The target was a bacterial MIP18 family-like domain-containing protein.

Target sequence: MASGTDTPNSAWREAVVSALLDSPDIVQVLRLTIVEDSDSKTLVVAASVACVDTLPTHVLAGALRDAKRRVEEVVGQSTVYLEPDLVRDPDRDEPATDVIVIKASD

Starting nanobody, numbered sequentially along the chain: QVQLVESGGGLVQAGGSLRLSCAASRRLLSGSTVAWFRQAPGKEREFVAKIHIGGGITTYGDSVKGRFTISRDNAEYLVYLQMDSLKPEDTAVYYCAAADWLALSNSESTFDYWGQGTQVTVSS

The predicted pose of the binder on its target:
């Protein structure tokens, strides 16, 4: 369990979501998962995104590659996985978010 | 690699204020996180505050929330810790530390780069 009173989960989420949506081809972030392992100094960002549904495959691949780069600029050294989805969710205001922090052993 | 140097420590009376600075040897990466930790004699090192450089996202330890403010300069070479309403319990060596990613954990093991520390003494 992390110590301290401030959990940065909404502000960093907004920054990552904004980076992903800085594209004409990505219309919504549906799910966001962040895993941090302090011992191995590893940060993984995984997201499910709704894309424009008529994109050719090569355009989609480029959009996802560019979005991964934009996320890396926000979060620093990391591994970013993006999963495209065919369907936006108009009832979802914010992405479903999971945060996993693996703490160093004493 | 980055080298960090703290400054601004000293002696202050309880209720007073002090501002610490952490100077980086190069411009801090926008994806990086800078934190302050402190260590009082005979105690383990304690998380104080952190800031994500590009986003300006801040987190504070419970014992300092509402009294301390972490910030960075526009050039991204300096991180500040403004300490207000100081108490004798805040007496410690304060360390600046950095990680090259968005550090979600407040554990000291998350941070790769460390300064030498600066002494803050709060007298009653």

Every structure and effect described here was predicted by computer rather than measured.

## Step 1: L102R

L102R, in CDR3, was predicted to be very harmful. The leucine had packed against the target's W12 and V75 and made a backbone hydrogen bond with V75. With arginine, no reliable complex emerged, probably because this nonpolar site could not accommodate a charge.

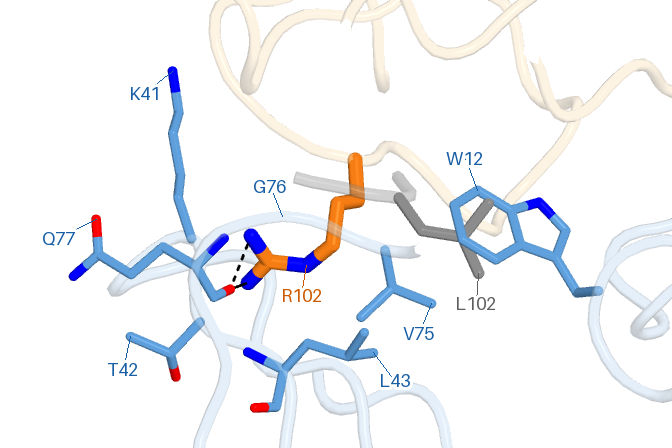
L102R near target W12, L43 and V75, with the old side chain gray, the new one orange and target residues blue. Dashes in these pictures mark polar contacts in a single prediction; only those that persist from model to model count as bonds in the text.

## Step 2: L104E and S105T

Together, the CDR3 changes L104E and S105T were expected to hurt badly. L104 had lain against the target's P8, W12, I34 and E36, and both positions had hydrogen-bonded to E36 through their backbones. The variant's placement was uncertain. Glutamate may have lost nonpolar packing and repelled E36, though its effect was not isolated.

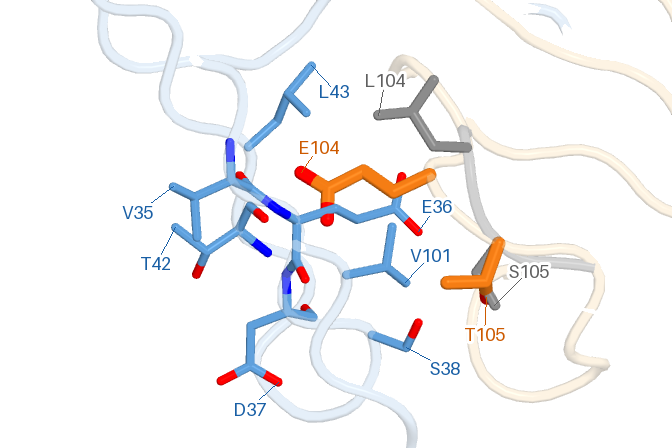
L104E and S105T, overlaid on the earlier pose, near target E36 and S38.

## Step 3: I53W and L102M

Combining I53W in CDR2 with L102M was predicted to be helpful, and this design became the incumbent, the best so far. Neither residue at 53 touched the target consistently. Methionine, nonpolar like leucine, kept the same contacts with target W12 and V75, while binder W101 lost its packing on target Q77. These contacts did not explain the gain or show which change caused it.

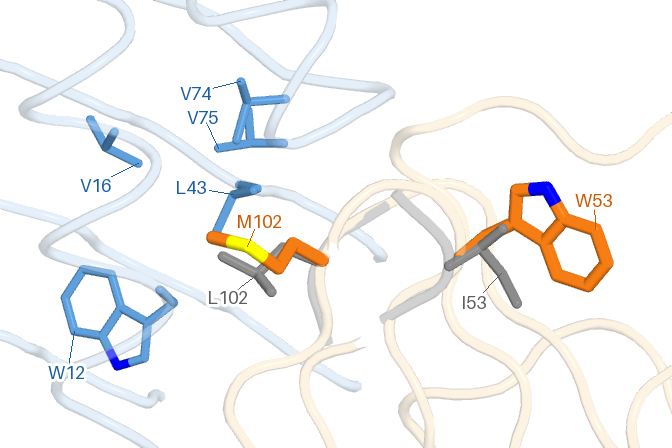
L102M and I53W, with target W12, V16, L43 and V75.

## Step 4: T110R

T110R, in CDR3, was expected to hurt severely. Threonine had hydrogen-bonded to the target's loop residue S38, and the arginine variant found no dependable pose. The long, charged side chain may have fitted poorly here, despite the target's acidic E36 and D37 nearby.

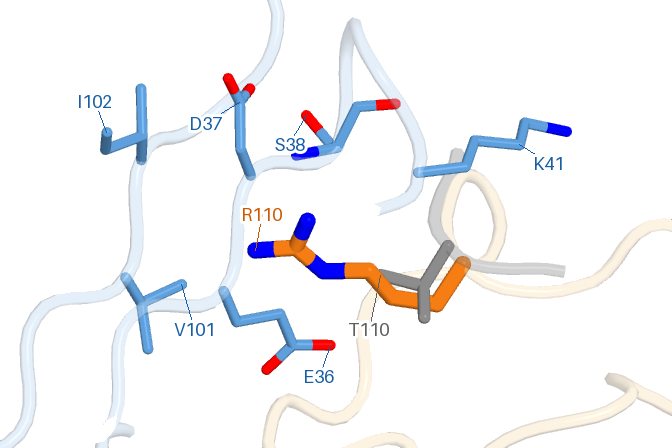
T110R near target E36, S38 and K41.

## Step 5: H52F

The CDR2 change H52F was predicted to do great harm. Histidine had both packed on target V74 and hydrogen-bonded to its backbone. Phenylalanine offers a ring but no polar atoms, so losing that bond was a plausible reason why the complex could no longer be modelled with confidence.

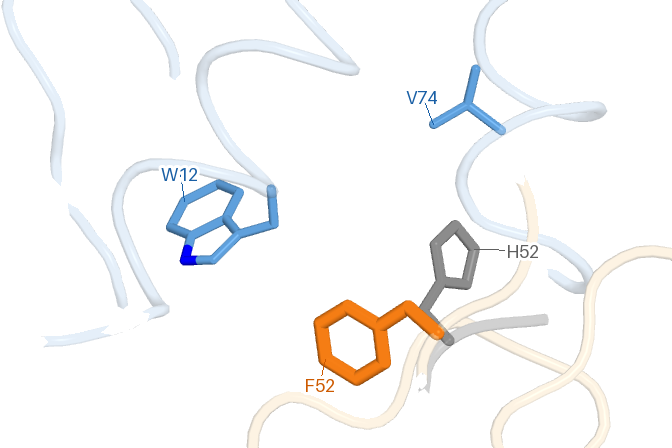
H52F, overlaid on the earlier pose, with target W12 and V74.

## Step 6: G31S and M102K

G31S in CDR1, paired with M102K, was predicted to be highly harmful. G31 had grazed target residues E73 to G76, and M102 had rested on W12 and V75. No clear pose remained. Lysine probably met the same nonpolar obstacle as arginine in step 1, although serine could also have crowded the target.

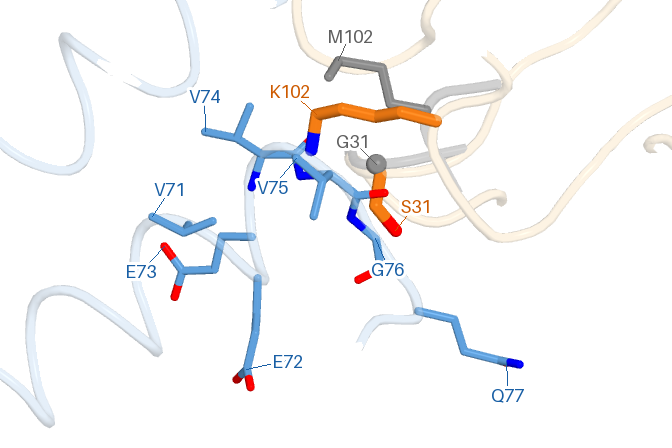
M102K and G31S, overlaid on the earlier pose, near target E73 to G76.

## Step 7: F111L

F111L, in CDR3, was expected to hurt. Phenylalanine had made no lasting target contact, and leucine only brushed target K41. Binder W101 regained packing on target Q77 but lost a hydrogen bond to E36, suggesting that the phenylalanine had helped shape the loop.

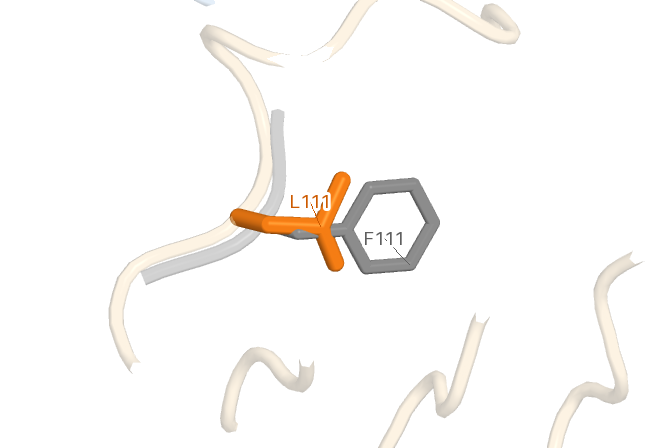
F111L, with no target residue close enough to draw.

## Step 8: S105H

S105H was predicted to be harmful. Like serine, histidine hydrogen-bonded to target E36 through both backbone and side chain, and it added packing on the target's D6 and V101. The contacts gave no evident reason for the decline.

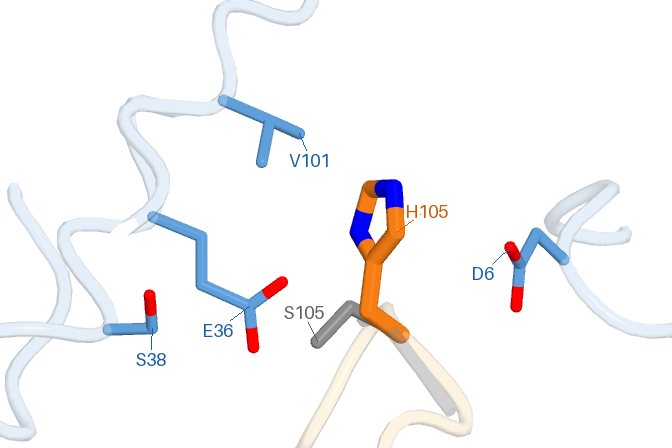
S105H with target D6, E36, S38 and V101.

## Step 9: G31K and I57W

Making G31K together with I57W in CDR2 was expected to hurt greatly. Glycine had sat lightly against target E73 to G76, and isoleucine had packed on the helical A11. The variant could not be placed reliably. Both replacements added bulk, and either might have obstructed the fit.

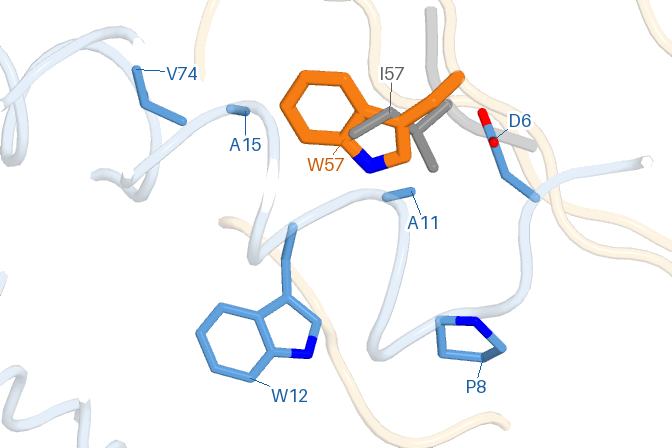
I57W near target A11, W12 and A15.

## Step 10: G31E and D100F

The prediction for G31E with D100F in CDR3 was again severe harm. D100 had made a backbone hydrogen bond with target Q77, near the stretch that G31 grazed, and no trustworthy pose survived. All three replacements of G31 had fared badly, hinting at little room for a side chain, but each came with another change.

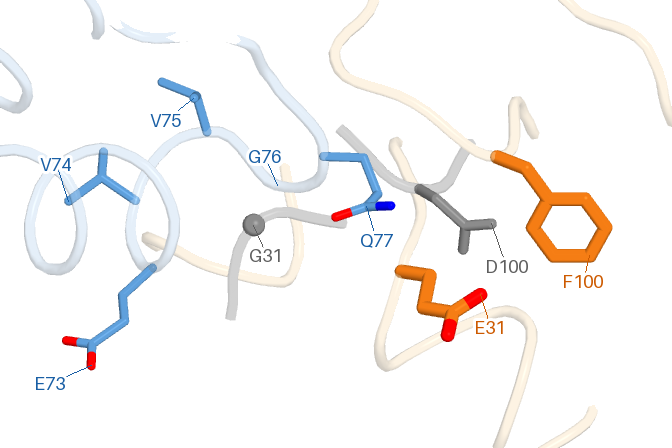
D100F and G31E near target E73 to Q77.

## Step 11: S105T

On its own, S105T was expected to hurt. Threonine kept the backbone bond to target E36, lost the side-chain bond and packed on the target's V101 and K103. Since histidine had kept both bonds and also fared worse, serine's small size may have mattered. The milder loss here suggested that L104E had contributed to the harm in step 2.

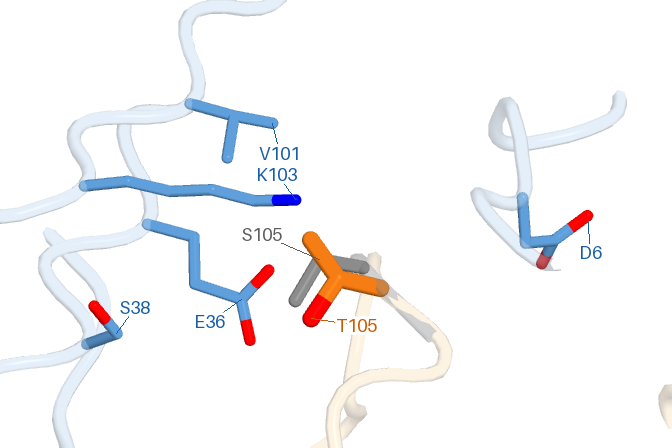
S105T with target E36, V101 and K103.

## Step 12: D100K and T110P

D100K with T110P was predicted to be harmless but brought no clear gain, so the incumbent stayed. Lysine preserved the backbone bond with target Q77 and added packing there. Proline exchanged the hydrogen bond to target S38 for packing on E36. That bond thus seemed dispensable, pointing to size or charge as arginine's problem in step 4.

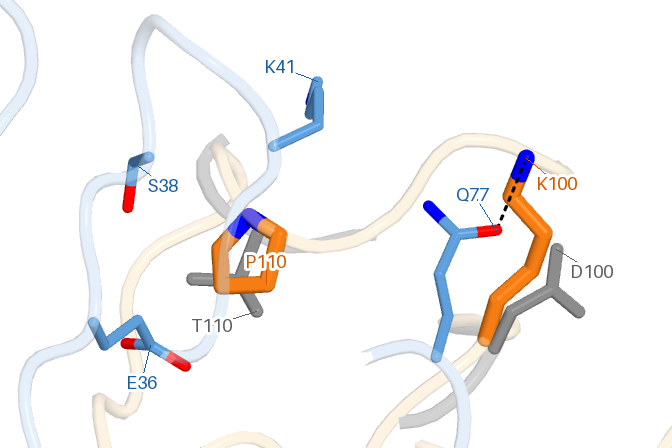
D100K and T110P with target E36, S38, K41 and Q77.

## Step 13: L29P and G55L

L29P in CDR1 and G55L in CDR2 were together expected to help, and both entered the incumbent. Position 29 had no stable target contact before or after. L55 packed on target V74, which glycine had not reached. Binder T33, K50 and H52 gained packing on target W12, while W101 lost a hydrogen bond to target E36 and L104 lost packing there. Better coverage of the nonpolar helical surface may have outweighed those losses, but neither change was tested alone.

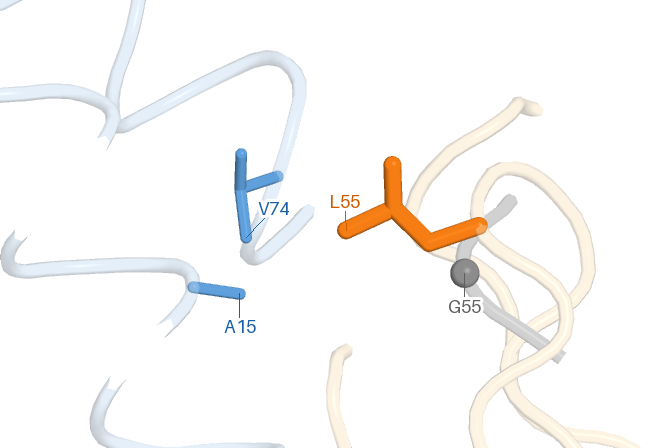
G55L with target A15 and V74.

## Step 14: S30K

The CDR1 change S30K was predicted to be harmless, with no clear benefit, and was not kept. Serine had hydrogen-bonded to the backbone of target E73, whereas lysine made only glancing contact. The bond apparently mattered little, and the opposite charges formed no salt bridge.

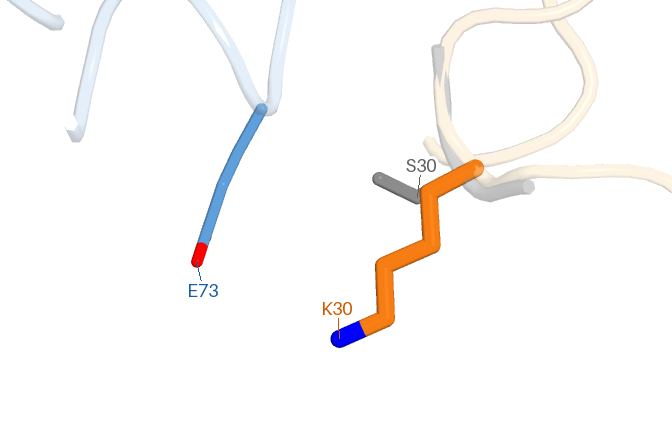
S30K beside target E73.

## Step 15: D100E and A103G

The CDR3 pair D100E and A103G was expected to hurt. Glutamate retained the backbone bond with target Q77. Alanine had lightly touched target W12 and E36, but glycine reached only E36. Binder T33, K50 and H52 lost their packing on W12, while L55, W101 and T110 gained contacts with target A15, G76 and S38, respectively. Glycine may have loosened the loop, although glutamate could have shared responsibility.

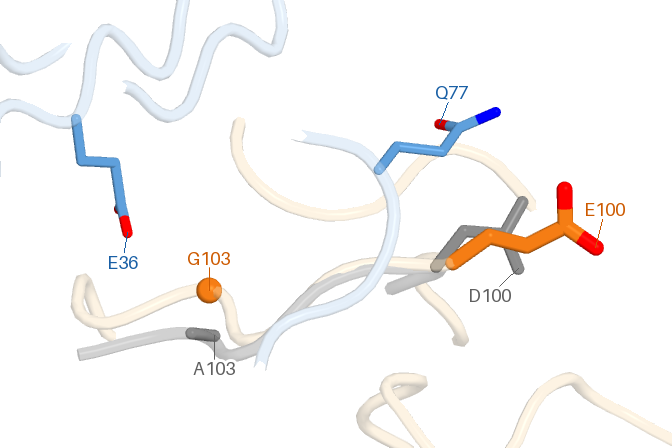
D100E and A103G with target E36 and Q77.

## Step 16: A103P

A103P was predicted to be helpful and was kept. Proline touched target W12 and E36 as lightly as alanine had. Around it, W101 gained a hydrogen bond to the backbone of target K41, S105 gained one to E36, and T110 packed on S38. M102 lost packing on target V16, and L104 on N9 and W12. Proline restricts backbone motion, so it may have held CDR3 in a favorable shape.

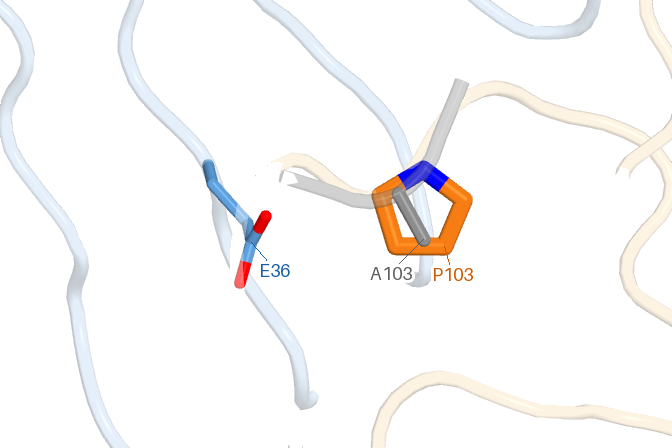
A103P beside target E36.

## The resulting design

The best design carried L29P, I53W, G55L, L102M and A103P. Its interface was modelled with confidence, and it was predicted to be far better than the starting nanobody.

Final sequence: QVQLVESGGGLVQAGGSLRLSCAASRRLPSGSTVAWFRQAPGKEREFVAKIHWGLGITTYGDSVKGRFTISRDNAEYLVYLQMDSLKPEDTAVYYCAAADWMPLSNSESTFDYWGQGTQVTVSS

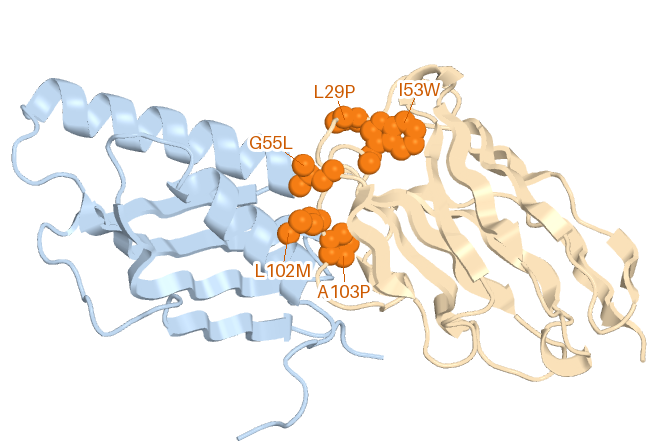
The whole final complex, with the target pale blue, the binder pale orange and side chains that differ from the start as orange spheres.

## What the target wanted

The predictions favored nonpolar cover for the target's W12, V74 and V75, supplied by binder M102, L55 and I57, with T33, K50 and H52 also against W12. Position 52 appeared to need a ring able to hydrogen-bond to the backbone of V74. In CDR3, the large aromatic W101, never varied, spanned target E36, K41 to L43, G76 and Q77, while the nonpolar L104 packed on target I34 and V99. Binder positions 100, 102, 104, 105 and 109 supplied backbone hydrogen bonds. Proline was preferred at 103, the small serine at 105, and phenylalanine over leucine at 111.

The predictions argued against positive charge at binder position 102, arginine at 110, phenylalanine at 52 and larger residues at 105. On the weaker evidence of paired changes, they also discouraged replacing G31 or introducing glutamate at 104, tryptophan at 57 or glycine at 103. Position 30 tolerated lysine, as did 100 alongside T110P. Extra contacts alone did not ensure a predicted gain, and residues that scarcely met the target could still matter, probably by shaping the loops.